The target was a bacterial TY-Chap N-terminal domain-containing protein, possibly just one domain of it. Its site combined β-strands bearing aromatic, aliphatic and charged side chains with several proline-rich loops.

Target sequence: MTWDEFRDRLQATLRELPDRSYLIVSAPEGGGYVQFAAAPDQLAAEASGPEFVTGAAEHAADDAVMLAAGWTPPSRPAPNWSRSLELPALTSEYAELAAHCVGALRDVLRVPAPDVLSYRAWREPETQPPGVTWPPERFDELDPGEDPLPLPGLGLPAAPTG

Starting binder, 80 residues long: MSNLRYVIEVEKPSGEKIKSELSPKKVIEYTSSSPRLLAVNDLSDEKVIDLAEAIVEEALEKGNTVIVRRKPAKEGDDAQ

A model of the two together, with the target as the first chain:
Amino acid sequence: MTWDEFRDRLQATLRELPDRSYLIVSAPEGGGYVQFAAAPDQLAAEASGPEFVTGAAEHAADDAVMLAAGWTPPSRPAPNWSRSLELPALTSEYAELAAHCVGALRDVLRVPAPDVLSYRAWREPETQPPGVTWPPERFDELDPGEDPLPLPGLGLPAAPTG
Amino acid sequence: MSNLRYVIEVEKPSGEKIKSELSPKKVIEYTSSSPRLLAVNDLSDEKVIDLAEAIVEEALEKGNTVIVRRKPAKEGDDAQ
């Protein structure tokens, strides 16, 4: 699979993620990842920070590339590179997010090809958030979640469940 | 296999609550409507503690109330 094909597949998959879904796309052996959390008003995206990548010192000069691409830099309480997409979003905005994620994987993390990537995804069960009161009838239609969440449109193998 | 597990609750002055769970084996999640951090599995105990401290320090610097609970691993995980 080419990086252009992977980008198109990622874009389509991100657009269709259900609320409360989580997706991790990772290279083997501490090679890095991009990951996503879907919420009603935003899609949060992260790229692995230096504490989570083998050989991170070899990539230190690439911080400028990540900053120029608009990623928020890692910090101690948030150790990954991050960005978000406000929802609802345009198709072109999903395309830009996918392109930035490919840039992080290919150009910064030096992932050699999409063929080495695998994914893990799940959807959390719907529960009452802290400090929020729901009417009783809302509980009749709780979403039970889904783990694993199959995402065949990615064209990647699912990682083994732990 | 560590049984280290923290639950951190941050309450903003508005009354909004944000919950995080941290363990070596667990992806760190916000349980609120505003997801912020996903960590991969297999963190060392030292890394989990350092991250927990950083979250608490940031929350207190922002003027939030923080409750930290050390919890055992979920039932069935420890064969207890």

None of these binders was made or assayed, so all structures and effects on binding are computed predictions. Each variant was built from and compared with the best design so far, called the parent. Changes always refer to binder residues.

## Variant 1

L37R+L43V+L51W was predicted to be deleterious. In the parent, binder L43 lay against target F52, binder L51 rested on target P77 and P79, and binder L37 grazed target E46. Shrinking one packing leucine and enlarging another may have spoiled the fit, but the variant could not be placed reliably on the target.

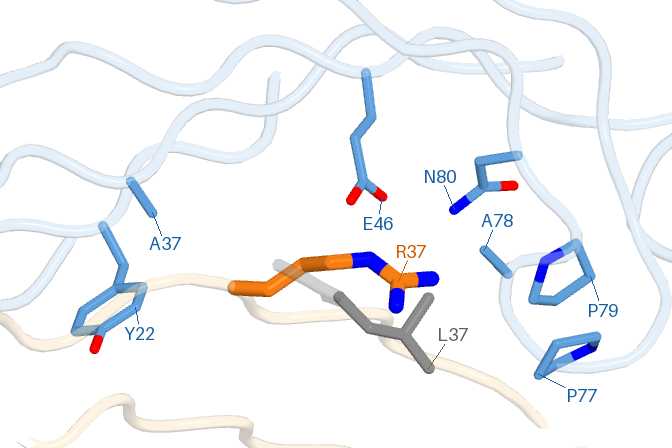
L37R is overlaid on the parent's pose near target Y22, E46 and N80, with the old side chain gray, the new one orange and target residues blue. Throughout, dashed lines are the polar contacts of just the one model drawn; only those that persist from model to model count as bonds in the text.

## Variant 2

E29A+L38E+A54S gave a large predicted loss, with no dependable pose. Binder L38 had made a backbone hydrogen bond to target N80, and binder A54 had touched target R76 and P77, while binder E29 had no steady partner. Added polarity at the two contacting positions may have been costly.

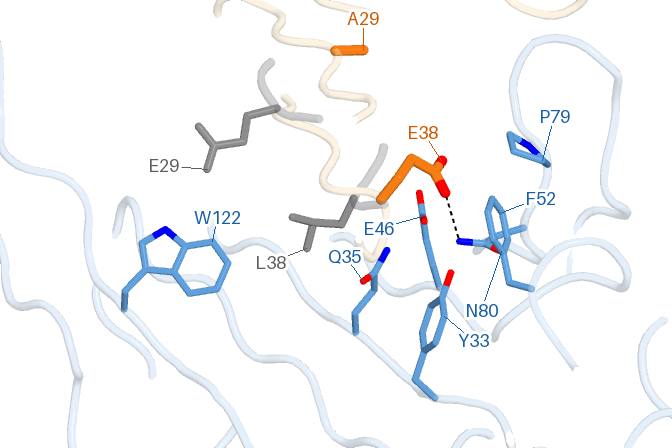
L38E and E29A are shown with target Q35, E46, F52 and N80.

## Variant 3

V27M+Y30Q+L43W strongly underperformed in silico. Binder V27 had lacked a steady contact, and binder Y30 had only brushed target Y22. As in variant 1, replacing the binder leucine beside target F52 coincided with an uncertain pose, although neither variant isolated that change.

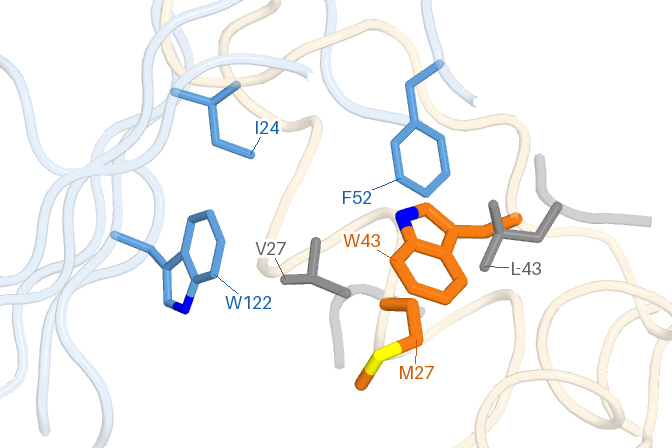
L43W and V27M are overlaid on the parent's pose with target I24, F52 and W122.

## Variant 4

K17F+L37H+L38Q was predicted to be strongly deleterious. Binder K17 had rested on target P130, and the other changes put polar groups at and beside the backbone link to target N80. Losing two adjacent leucines might have unsettled that segment, but no trustworthy pose emerged to check this against.

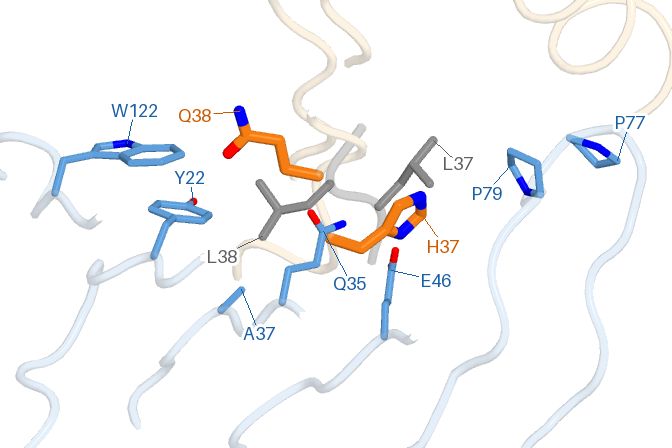
L38Q and L37H appear with target Y22, Q35, E46 and W122.

## Variant 5

P35R+E58D produced a predicted gain and became the parent. In the binder's fourth strand, P35 had touched only target A39. Arginine kept that contact and reached further across the target, forming a salt bridge with D19, lying against R20 and hydrogen-bonding to the backbone of A38. Its long, positively charged side chain plausibly helped, though it arrived together with binder D58, which retained the contact with target P77.

Elsewhere, binder Y30 met target P130, binder A39 met target F52, and binder K47 traded its salt bridge with target E51 for a hydrogen bond to that residue's backbone.

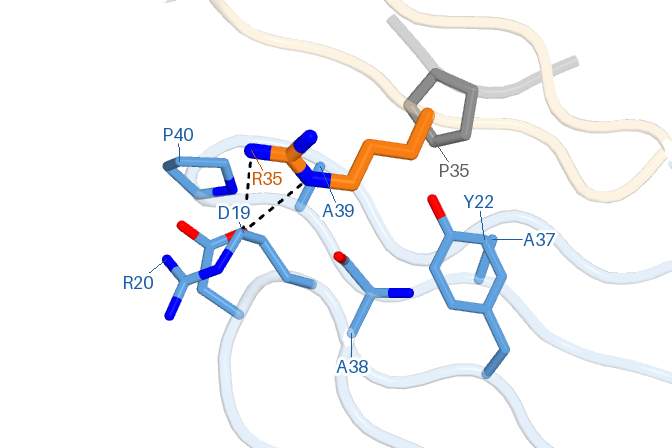
P35R is shown with target D19, R20, A38 and A39.

## Variant 6

L37V+D58S was predicted to be neutral, so the parent stayed. Binder L37 by now nestled among target Y22, I24, Q35 and W122. The shorter valine lost I24 and W122 but kept the others, including a backbone hydrogen bond to Q35. Binder S58 still touched target P77, while binder R35 slipped off target A39. The surviving contacts were apparently enough.

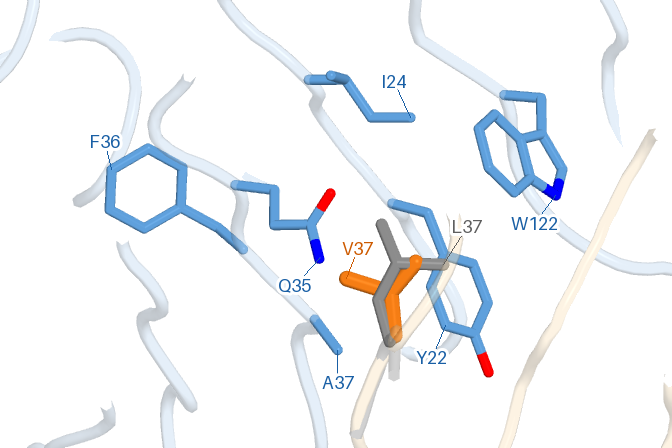
L37V appears among target Y22, I24, Q35 and W122.

## Variant 7

K19V+V40P outperformed the parent in silico and was carried forward. In the binder's second strand, V19 settled against target P130, which lysine had only skimmed. Binder loop position 40 moved from target I24 to Y33 and F52, its partners in the starting design. Valine against proline and proline against aromatic rings are both favorable nonpolar pairings, so either change could have helped.

Binder K26 also reached target E124, and binder K47 regained its salt bridge with target E51, although binder R35 now lay near the like charge of target R20.

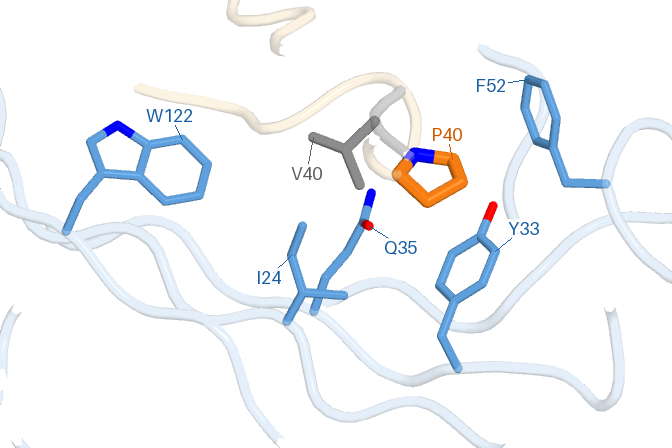
V40P is shown with target I24, Y33 and F52.

## Variant 8

R35P+L37V brought a large predicted loss. The restored proline touched target A37 and A39 but gave up arginine's links to target D19, R20, Y22 and A38. Binder V37 lost target W122, and binder R36 lost its salt bridge with target E46. Since L37V had been tolerated in variant 6, removing the arginine was the likelier cause, though the parents differed.

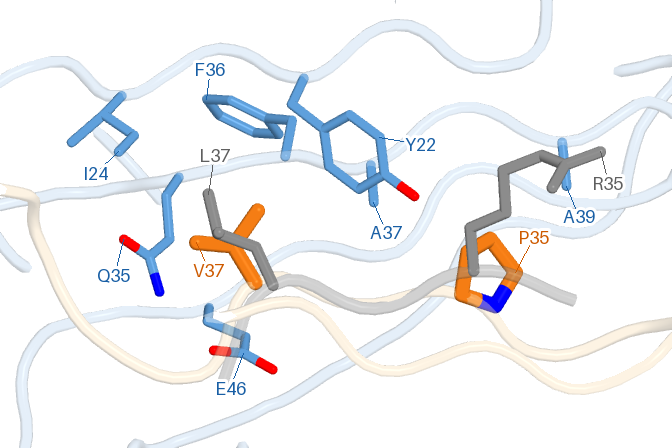
L37V and R35P appear with target Y22, Q35, A37 and A39.

## Variant 9

K17Q+I28L+E57R was predicted to be strongly deleterious. On the binder's helix, E57 had formed a salt bridge with target R76, whereas arginine found no steady partner. Binder L28 preserved the packing against target Y22 and E124, and binder Q17 lost only glancing contacts with target P130 and G131. The charge reversal offered the simplest explanation, but it was not tried alone.

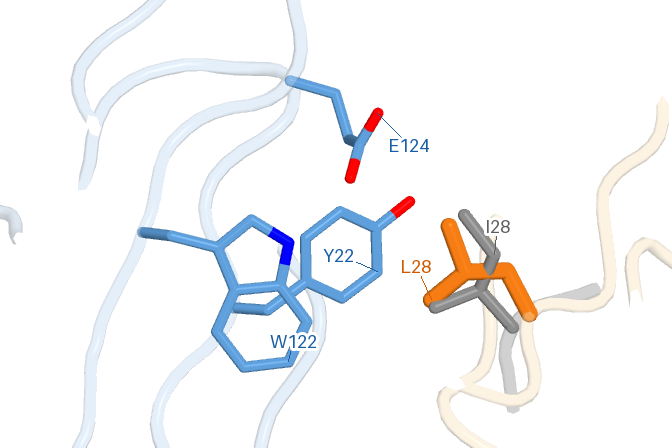
I28L is shown with target Y22, W122 and E124.

## Variant 10

S32P+E53S performed about level with the parent in silico and was not kept. Binder position 32 lost a faint touch with target P129 and P130, and position 53 had no steady contact before or after. Binder R35 exchanged its hydrogen bond to target A38 for packing against target A37 and A38. Both changed positions seemed peripheral in this parent.

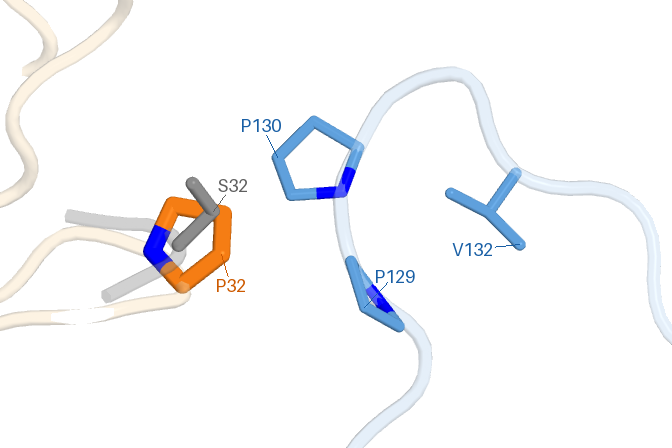
S32P appears with target P129, P130 and V132.

## Variant 11

S20Y+S33A+K47Q was predicted to be beneficial and became the parent. On the binder's helix, Q47 lay against target F52 where lysine had paired with target E51. Binder position 20 still had no steady contact, and position 33 still just brushed target A39 and P40. Packing around the aromatic ring may have been worth more than the salt bridge, but the other changes could have acted through the binder's own fold.

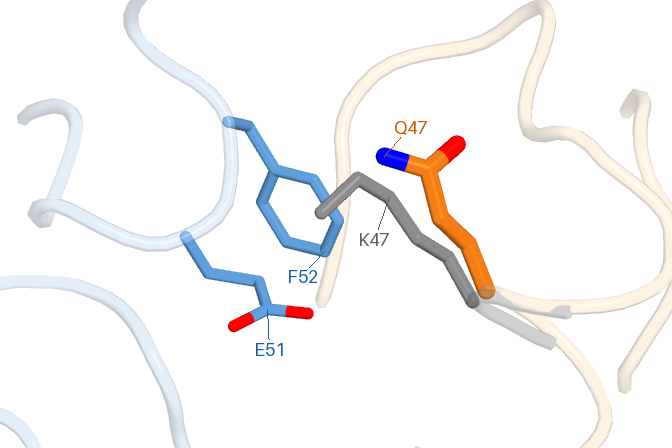
K47Q is shown with target E51 and F52.

## Variant 12

K26G+L37I underperformed by a wide margin in silico. Binder K26 had stretched along target W122 and formed a salt bridge with target E124. Glycine, which also tends to destabilize strands, did neither. Binder I37 lost target I24 and W122, and binder V19 and I28 lost target P130 and E124, respectively. Valine had shed the same position 37 contacts harmlessly in variant 6, which suggested a role for K26G or for the combined retreat from W122.

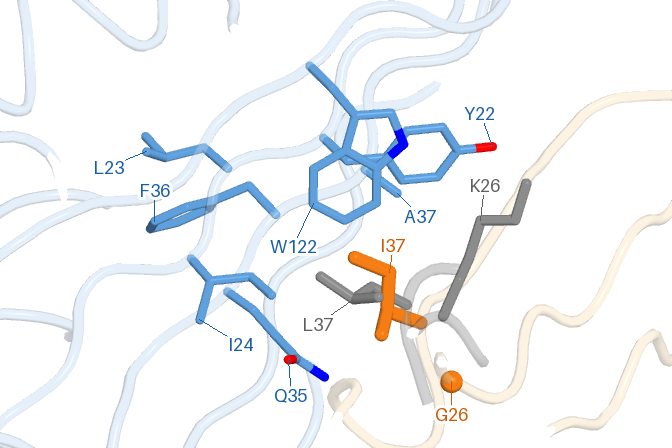
L37I and K26G appear with target Y22, I24, Q35 and W122.

## Variant 13

K17Q+E57K led to a predicted loss. Binder Q17 grazed target P130 and G131 much as lysine had, but binder K57 put a positive charge beside target R76 in place of a salt bridge. Binder L51 also left target P77, while binder K25 gained a backbone hydrogen bond to target R120. Together with variant 9, this suggested a preference for an acid at position 57, although both variants also carried K17Q.

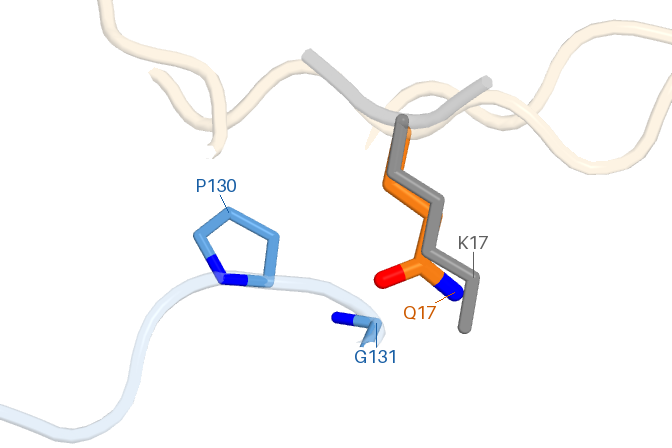
K17Q is shown with target P130 and G131.

## Variant 14

L38K+A54I+I55A was predicted to be highly deleterious. In the parent, these binder positions engaged a single target loop, at N80, R76 and P77, respectively. Adding a charge while redistributing bulk along the helix may have disrupted that fit, but the new pose was too uncertain to interpret.

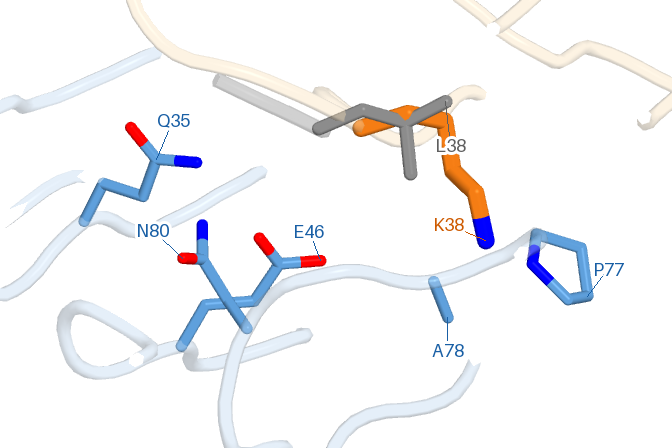
L38K appears with target Q35, E46, P77 and N80.

## Variant 15

A54Y+D58I resulted in a large predicted loss. Binder Y54 contacted target R76 and P77, while binder I58 only skimmed them. Further along the helix, binder L51 lost target P77 and P79, and binder Q47 lost target F52. A new backbone hydrogen bond between binder K25 and target R120 evidently did not compensate. The bulky tyrosine may have wedged the helix away, gaining a local contact at its neighbors' expense.

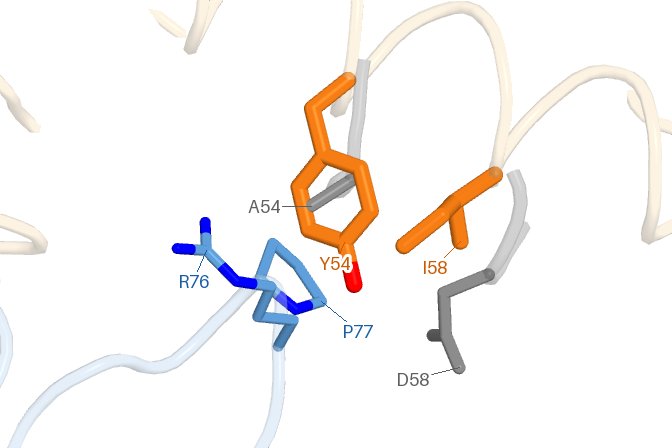
A54Y and D58I are shown with target R76 and P77.

## The final design

Variant 11 was the best overall, carrying K19V+S20Y+S33A+P35R+V40P+K47Q+E58D. It far outperformed the start in silico, and its interface was modelled with confidence.

Final sequence: MSNLRYVIEVEKPSGEKIVYELSPKKVIEYTSASRRLLAPNDLSDEQVIDLAEAIVEDALEKGNTVIVRRKPAKEGDDAQ

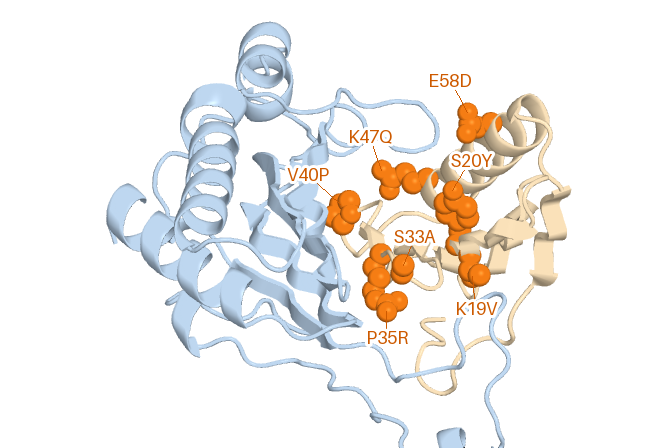
The final complex shows the target in pale blue and the binder in pale orange, with side chains that differ from the start as orange spheres.

## What the predictions favored

Because changes came in groups, the preferences at single positions remained inferences. Along the binder's fourth strand, the predictions favored arginine at 35, reaching target D19 and the backbone of target A38, with binder R36 paired to target E46. Leucine at binder position 37 covered target Y22, I24 and W122, though valine was tolerated once. Backbone hydrogen bonds tied binder L37 and L38 to target Q35 and N80.

Around that segment, the better designs used uncharged side chains against the target's rings: binder A39, P40, L43 and Q47 at target F52, and binder V19 and Y30 at target P130. A long, positive side chain at binder position 26 served both target W122 and E124. On the binder's helix, aliphatic L51 and I55, a small residue at 54 and an acid at 57 suited the target loop containing R76, P77 and P79.

The predictions disfavored variants that removed the binder's basic side chains at 26 or 35, put a positive charge at 57, enlarged A54, made position 38 polar or resized L43.